# Mutating a Nanobody Against a Roadblock/LC7 Family Protein

The target is a Roadblock/LC7 family protein from the TACK group.

Target sequence: MSVTQNVNENEEKLLNMILGEIPSSRVAIICDHEGNILWNSIRDNTTSYLTVDETKESLKRSIESWEKRDVLSEKIGKGKYAIVAYDKIKRITVPLPNNHLLFVSLEGEEFGNIQNIMTIVNWVEENMPL

Starting nanobody, numbered sequentially along the chain: EVQLVESGGGLVQTGDSLRLSCAASGSTPSPFQSAWFRQAPGKQRELVARVGLLGSRDYADFAKVRFTISRDTAKQTVYLQMSSLRPEDTAVYYCAVDGFSDDYWGQGTQVTVSS

In silico complex, binder last:
């Protein structure tokens, strides 16, 4: 159990919950709207496929894509998540209410991982506002 | 106001089993995780087991084989099944729930294992 301090601790708790509850999760990151990494959690013994610079560039591309997706929100509702699947990993991004972006790298073929991530995100937003 | 009430502790013999219960009373939101901790005299409180929102379970090394955490969401109750008890398991056992912005703790229940 942690002592509640401020808003930053809630985001770190979110990442730790994802890695703790979802065995296939490899890396979890929260970045700001400019792609700066604010929180980073990595599962022990995880192979890093991308360099820090490659990761930052990927986060910036995700942010730009979400800005474009937001244009449609008045017509079809707020965007929830996006997934890009590669042979080795899946990369999911989730816009957070505080204009931050959650990124999770997953391995394996399970479809339930997305629902599980969103269950955790929704719980945190409802119980530990970001 | 949420209250956690532990029960099931007591004096037992080496090798015995006990089942601890932790019932939540009052209006509670769905907790993210529930856990058991223990504290022996003169020692720091230590994690025994936890169960997360999605049902994942995590155990301290001393508990992995002998103890099982479970949760009955409908009854708002968390259990710790302890088997093959040893004198070193003697401690006050505390239930904890990570909930709405705060952590909640029970009063503790004493487990004493005699030789």
């Amino acid at each position: 159990m942690s002592v509640t301090q401020n808003v930053n601790e809630n985001e770190e708790k979110l990442l730790n919950m994802i890695l703790g509850e979802i065995p296939s999760s490899r890396v979890a990151i929260i970045c700001d709207h400019e792609g700066n990494i604010l929180w980073n959690s990595i599962r022990d013994n995880t192979t890093s496929y991308l360099t820090v610079d490659e990761t930052k560039e990927s986060l910036k591309r995700s942010i730009e894509s979400w800005e474009k997706r937001d244009v449609l929100s008045e017509k079809i509702g707020k965007g929830k998540y996006a997934i890009v699947a590669y042979d080795k990993i899946k990369r999911i991004t989730v816009p957070l209410p505080n204009n931050h972006l959650l990124f999770v790298s997953l391995e394996g073929e399970e479809f339930g991982n997305i629902q599980n991530i969103m269950t955790i995100v929704n719980w945190v937003e409802e119980n530990m506002p970001l | 106001e949420v209250q956690l009430v532990e029960s099931g502790g007591g004096l037992v013999q080496t090798g015995d089993s006990l089942r601890l219960s932790c019932a939540a009373s009052g209006s509670t939101p769905s907790p993210f995780q529930s856990a058991w901790f223990r504290q022996a005299p003169g020692k720091q409180r230590e994690l025994v087991a936890r169960v997360g929102l999605l049902g994942s379970r995590d155990y301290a090394d001393f508990a992995k084989v002998r103890f099982t955490i479970s949760r009955d969401t409908a009854k708002q109750t968390v259990y710790l099944q302890m088997s093959s008890l040893r004198p070193e398991d003697t401690a006050v056992y505390y239930c904890a729930v990570d909930g709405f912005s705060d952590d909640y703790w029970g009063q503790g229940t004493q487990v004493t294992v005699s030789s």

Every structure and binding outcome described here is a computed prediction, not a measurement.

## 1. D103Y

The starting nanobody, the first template, cannot be placed reliably on the target, so Asp103 in its CDR3 has no known partner. Tyrosine here leaves computed binding about level. The placement stays uncertain, and the template is unchanged.

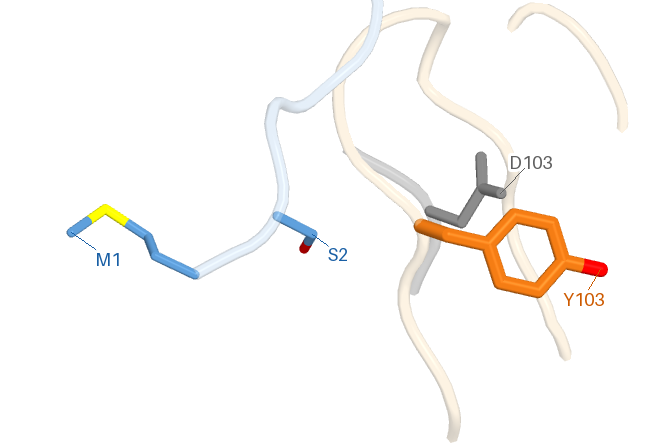
D103Y near target Met1 and Ser2, with the old side chain gray, the new one orange and target residues blue. The close-ups each come from a single predicted structure, whose polar contacts are dashed; the text follows the consensus of the predictions, so the two can differ.

## 2. L54E + D103E

Glutamate replaces Leu54 in CDR2 and Asp103, neither of which has defined contacts. The calculation disfavors the pair, and it is dropped. With the complex still uncertain, no structural reason can be given.

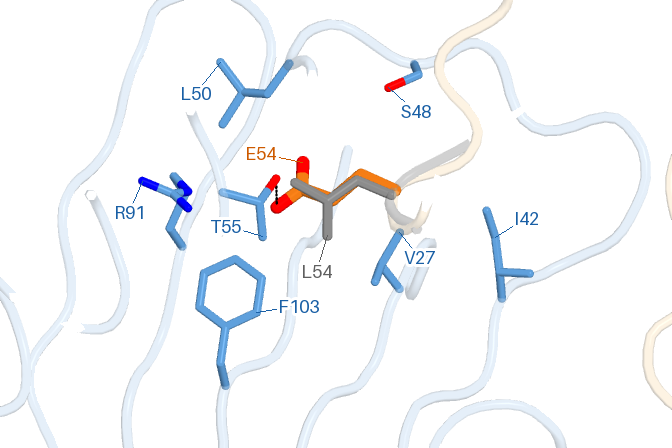
L54E near target Val27, Leu50 and Arg91, with the old binder laid onto the new pose.

## 3. F32A + L54V

Phe32 in CDR1 and Leu54, both without assignable partners, become smaller. Computed binding goes up, making this the template. A defined interface emerges: Ala32 rests against target Met17 and Trp123, while Val54 meets target Glu21, Asn116, Thr119 and Ile120 and hydrogen-bonds to Glu21 through its backbone. Compact nonpolar side chains may let the loops approach these helices, though the two contributions cannot be separated.

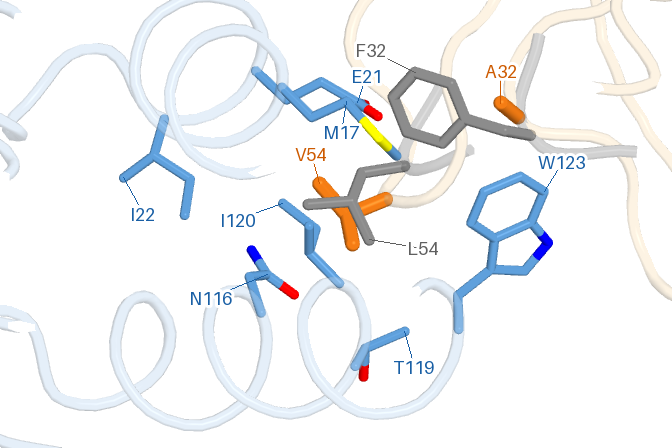
F32A and L54V among target Met17, Glu21, Ile120 and Trp123.

## 4. P29Y + S101W

Pro29 in CDR1 grazes target Asn127, and Ser101 in CDR3 has no lasting partner. The aromatic replacements are predicted to be harmless but bring no clear gain, so neither is kept. Tyr29 lies against target Trp123 and Asn127, whereas Trp101 finds nothing to hold. Added contact evidently need not improve a design.

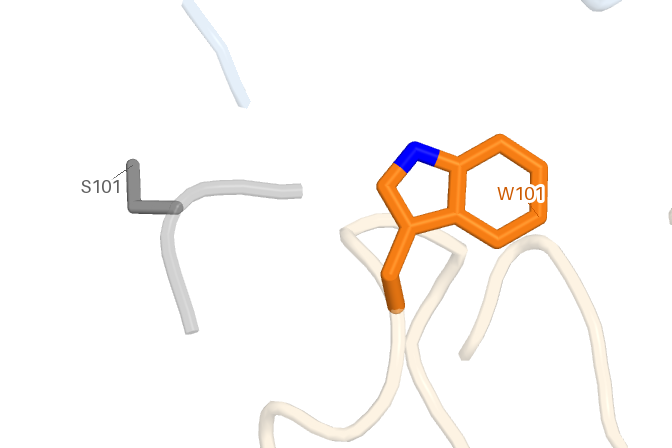
S101W, with the old binder laid onto the new pose and no target residue close enough to draw.

## 5. D98E

Asp98 in CDR3 forms a salt bridge with target Lys13. Lengthening it to glutamate is favored by the calculation, and the mutation joins the template. The same bridge persists, so the extra methylene may simply let the charges meet with less strain.

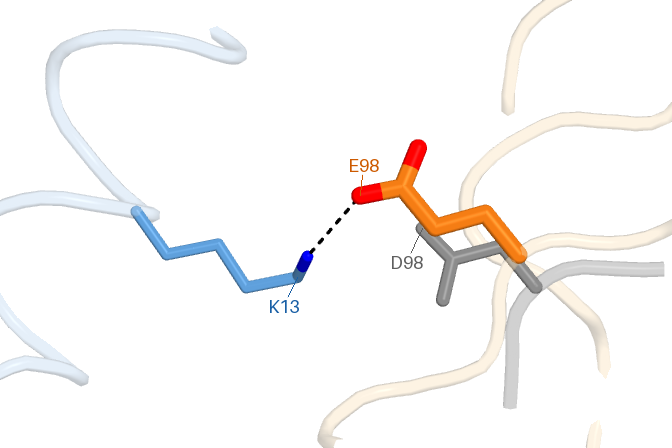
D98E beside target Lys13.

## 6. L53D + S56G

In CDR2, Leu53 nestles among target Met17, Thr119, Ile120 and Trp123, with a backbone hydrogen bond to Glu21. Ser56 bonds to that glutamate through both backbone and side chain. Computed binding falls steeply, and the template stands. The variant has no dependable placement, plausibly because it puts a charge into a hydrophobic patch while removing a bonding hydroxyl.

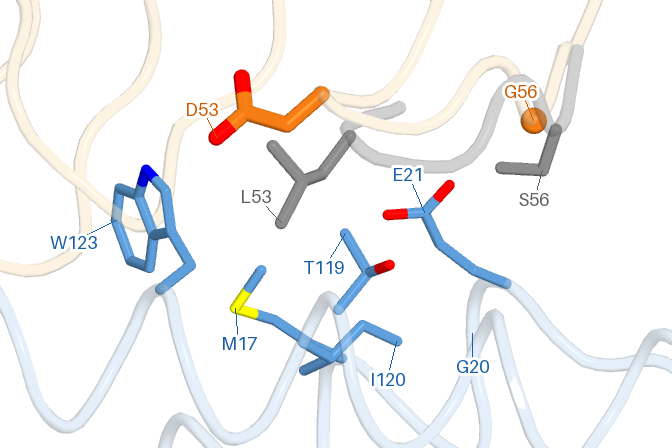
L53D and S56G near target Met17, Glu21 and Trp123, with the variant laid onto the earlier pose.

## 7. L53I + F100E

Leu53 becomes its isomer, and glutamate replaces Phe100, whose ring in CDR3 contacts target Asn10, Lys13, Trp123, Val124 and Asn127. The pair is predicted to be very harmful and is discarded. Ile53 loses target Thr119 and Ile120, Glu100 retains only Asn127, and the nanobody's Ser56 loses its backbone bond to target Glu21. Poorer packing at either position could be responsible.

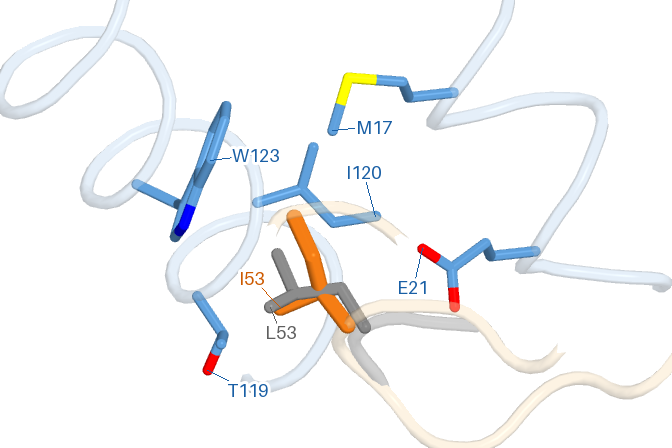
L53I among target Met17, Thr119, Ile120 and Trp123.

## 8. P29R + S101R

Arginine replaces Pro29 and Ser101, neither of which holds a persistent contact in the current template. The calculation favors the pair, and both are carried forward. Arg29 reaches target Asn127, while Arg101 forms a salt bridge with target Glu9 and a hydrogen bond to Asn10. Long, charged side chains seem to suit this polar rim better than the earlier aromatics, although neither arginine is tested alone.

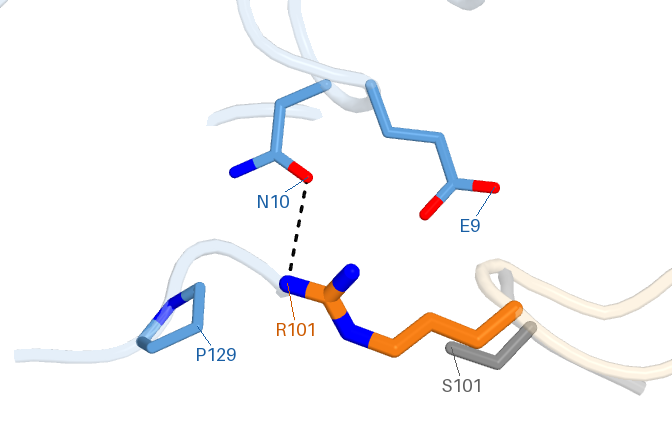
S101R near target Glu9, Asn10 and Pro129.

## 9. L53D + G99L

Aspartate again replaces Leu53 in the hydrophobic patch, and leucine replaces Gly99 in CDR3, whose backbone hydrogen-bonds to target Lys13. Computed binding goes down sharply, and neither mutation is retained. As in trial 6, a variant with Asp53 cannot be positioned reliably. Burying a charge is the likely common cause, though Leu99 may also distort its loop.

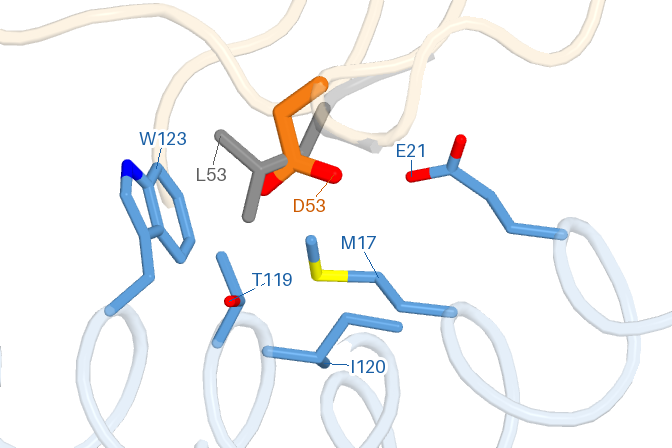
L53D near target Met17, Ile120 and Trp123, with the variant laid onto the earlier pose.

## 10. V54L + S56A

Val54, beside target Glu21, Asn116, Thr119 and Ile120, reverts to leucine, and Ser56 gives up the hydroxyl that bonds to Glu21. The calculation strongly disfavors the pair, leaving the template intact. Leu54 additionally reaches target Ile22, but the nanobody's Leu53 loses target Thr119, and Ala56 hydrogen-bonds only through its backbone. Crowding and the missing bond may both contribute.

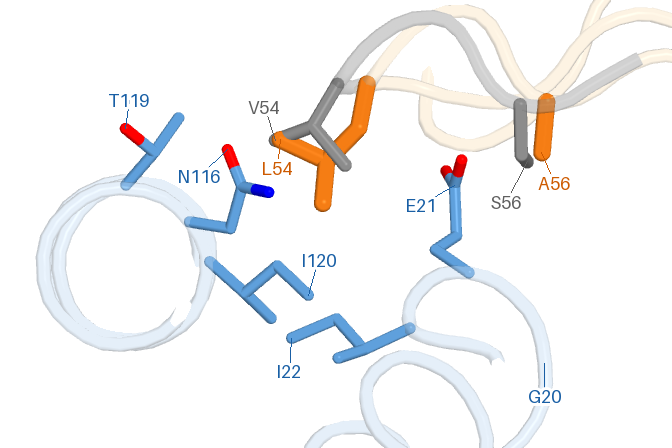
V54L and S56A near target Glu21, Ile22 and Thr119.

## 11. V54L + G99T

The same reversion at Val54 now accompanies threonine in place of Gly99, the backbone partner of target Lys13. This combination is predicted to be very harmful and is set aside. Thr99 loses that bond and only brushes target Lys13 and Trp123. Leu54 again gains target Ile22 while Leu53 loses target Thr119, suggesting that the longer side chain displaces its neighbor, although Thr99 may share the cost.

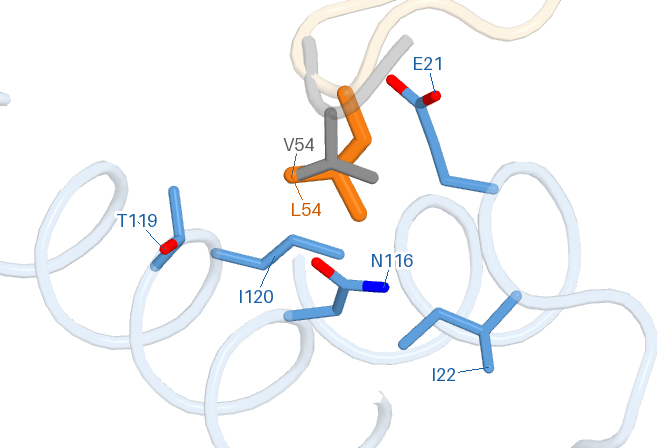
V54L among target Glu21, Ile22, Asn116, Thr119 and Ile120.

## 12. T28S + Q33S

Thr28 and Gln33 in CDR1 have no stable contact with the target. With serine at both positions, computed binding goes up, and the variant becomes the template. Neither serine engages the target, so contacts do not explain the gain. An indirect effect on loop shape is possible.

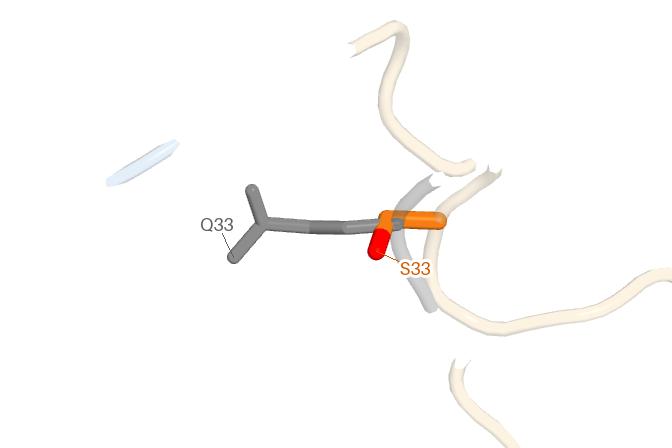
Q33S, with no target residue close enough to draw.

## 13. S56T

Threonine adds a methyl group to Ser56, which is doubly hydrogen-bonded to target Glu21. The mutation is predicted to be harmless, with no clear benefit, and serine stays. Thr56 preserves both bonds and adds one to the backbone of Glu21. The retained hydroxyl probably explains the tolerance.

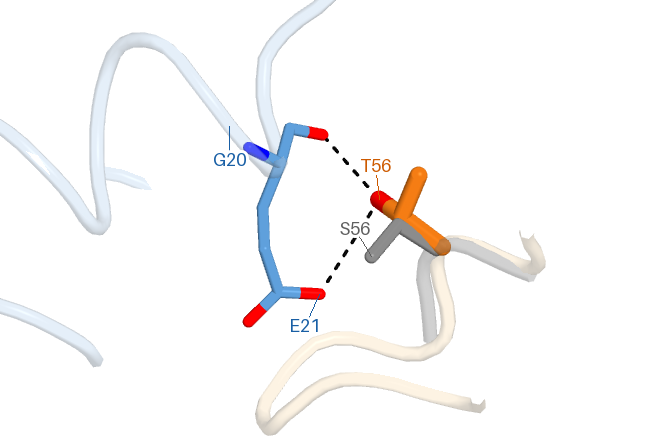
S56T beside target Gly20 and Glu21.

## 14. L53G + F100S

Leu53 and Phe100, which both lean on target Trp123 and its neighbors, give way to very small residues. Computed binding drops steeply, and the variant is rejected. It no longer settles into a trustworthy position, presumably because two broad hydrophobic contacts vanish together.

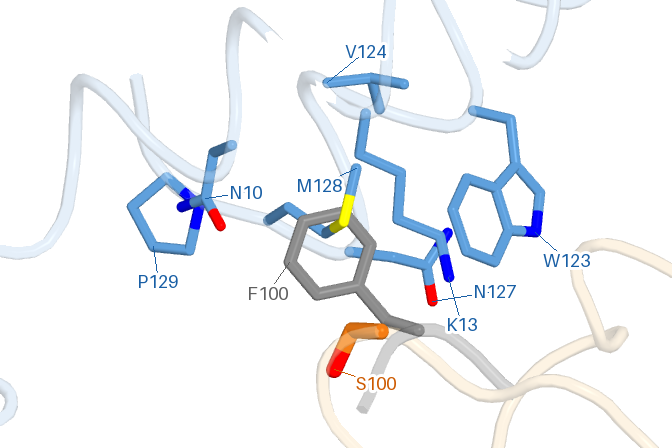
F100S near target Asn10, Lys13, Trp123, Val124 and Asn127.

## 15. S34M + S56T

Methionine replaces Ser34, a CDR1 residue with no regular target partner, while Ser56 again becomes threonine beside target Glu21. The calculation is essentially indifferent, and the template remains. Met34 gains no contact and Thr56 bonds as in trial 13, consistent with two neutral changes.

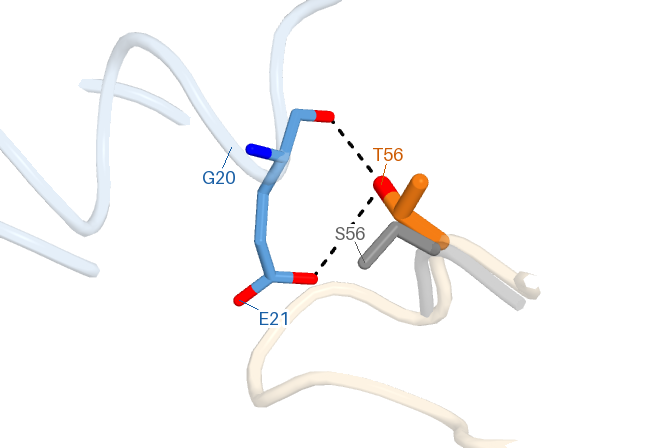
S56T next to target Gly20 and Glu21.

## 16. L53G + S56A

This trial removes the Leu53 side chain from the patch around target Met17 and Ile120, and the Ser56 hydroxyl from target Glu21. The pair is heavily disfavored by the calculation and is not adopted. No reliable complex is found, probably because CDR2 loses both hydrophobic and polar support.

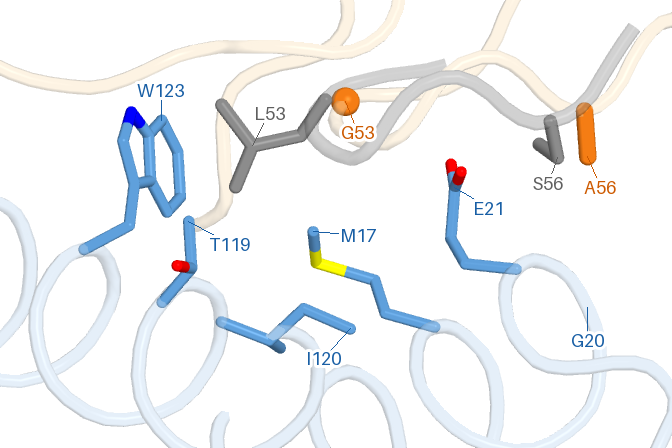
L53G and S56A near target Met17, Glu21, Ile120 and Trp123.

## 17. P31S

Pro31 in CDR1 makes only glancing contact with target Trp123. Serine here is predicted to be very harmful, so proline is kept. Ser31 touches Trp123 just as lightly, but Ser56 in the nanobody's CDR2 loses its backbone bond to target Glu21. Local contacts do not explain so large an effect; proline's rigid ring may hold CDR1 in a shape that seats the other loops.

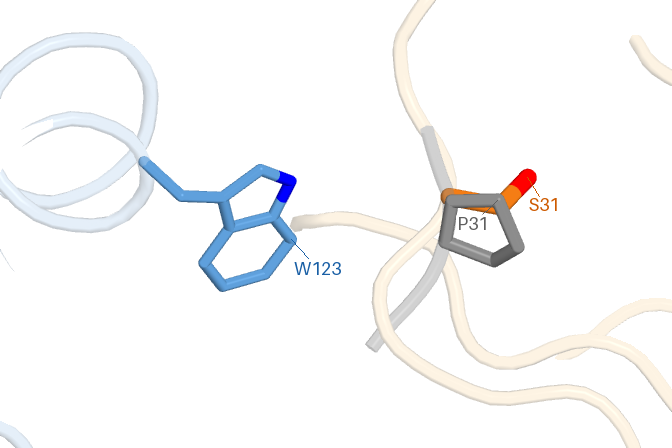
P31S beside target Trp123.

## What the predictions favor

The best design comes from trial 12 and carries T28S + P29R + F32A + Q33S + L54V + D98E + S101R. Its interface is confidently modelled, and its computed binding is far better than that of the start.

Final nanobody: EVQLVESGGGLVQTGDSLRLSCAASGSSRSPASSAWFRQAPGKQRELVARVGLVGSRDYADFAKVRFTISRDTAKQTVYLQMSSLRPEDTAVYYCAVEGFRDDYWGQGTQVTVSS

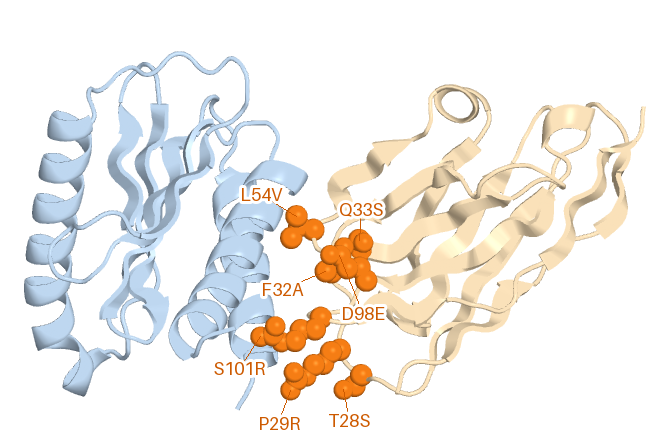
The final complex, with the target pale blue, the nanobody pale orange and mutated side chains as orange spheres.

The predictions favor covering the target's helical surface around Met17, Ile120 and Trp123 with well-fitted nonpolar side chains. On the nanobody, these are leucine at 53, an aromatic ring at 100, and compact residues at 32 and 54.

Around this core they favor polar partners. Target Glu21 bonds to the nanobody's backbone at 53, 54 and 56 and to a serine or threonine hydroxyl at 56, while target Lys13 prefers glutamate to aspartate at 98. At the rim of the final model, the nanobody's Arg29 hydrogen-bonds to target Asn127 and the backbone of Glu126, its Ser30 backbone to target Trp123, and its Arg101 to target Asn10.

The clearest change to avoid is losing the nanobody's Pro31. Variants that replace Leu53, Gly99 or Phe100, lengthen Val54 or remove the hydroxyl at 56 are also predicted to bind much worse, although these changes are tested only in pairs.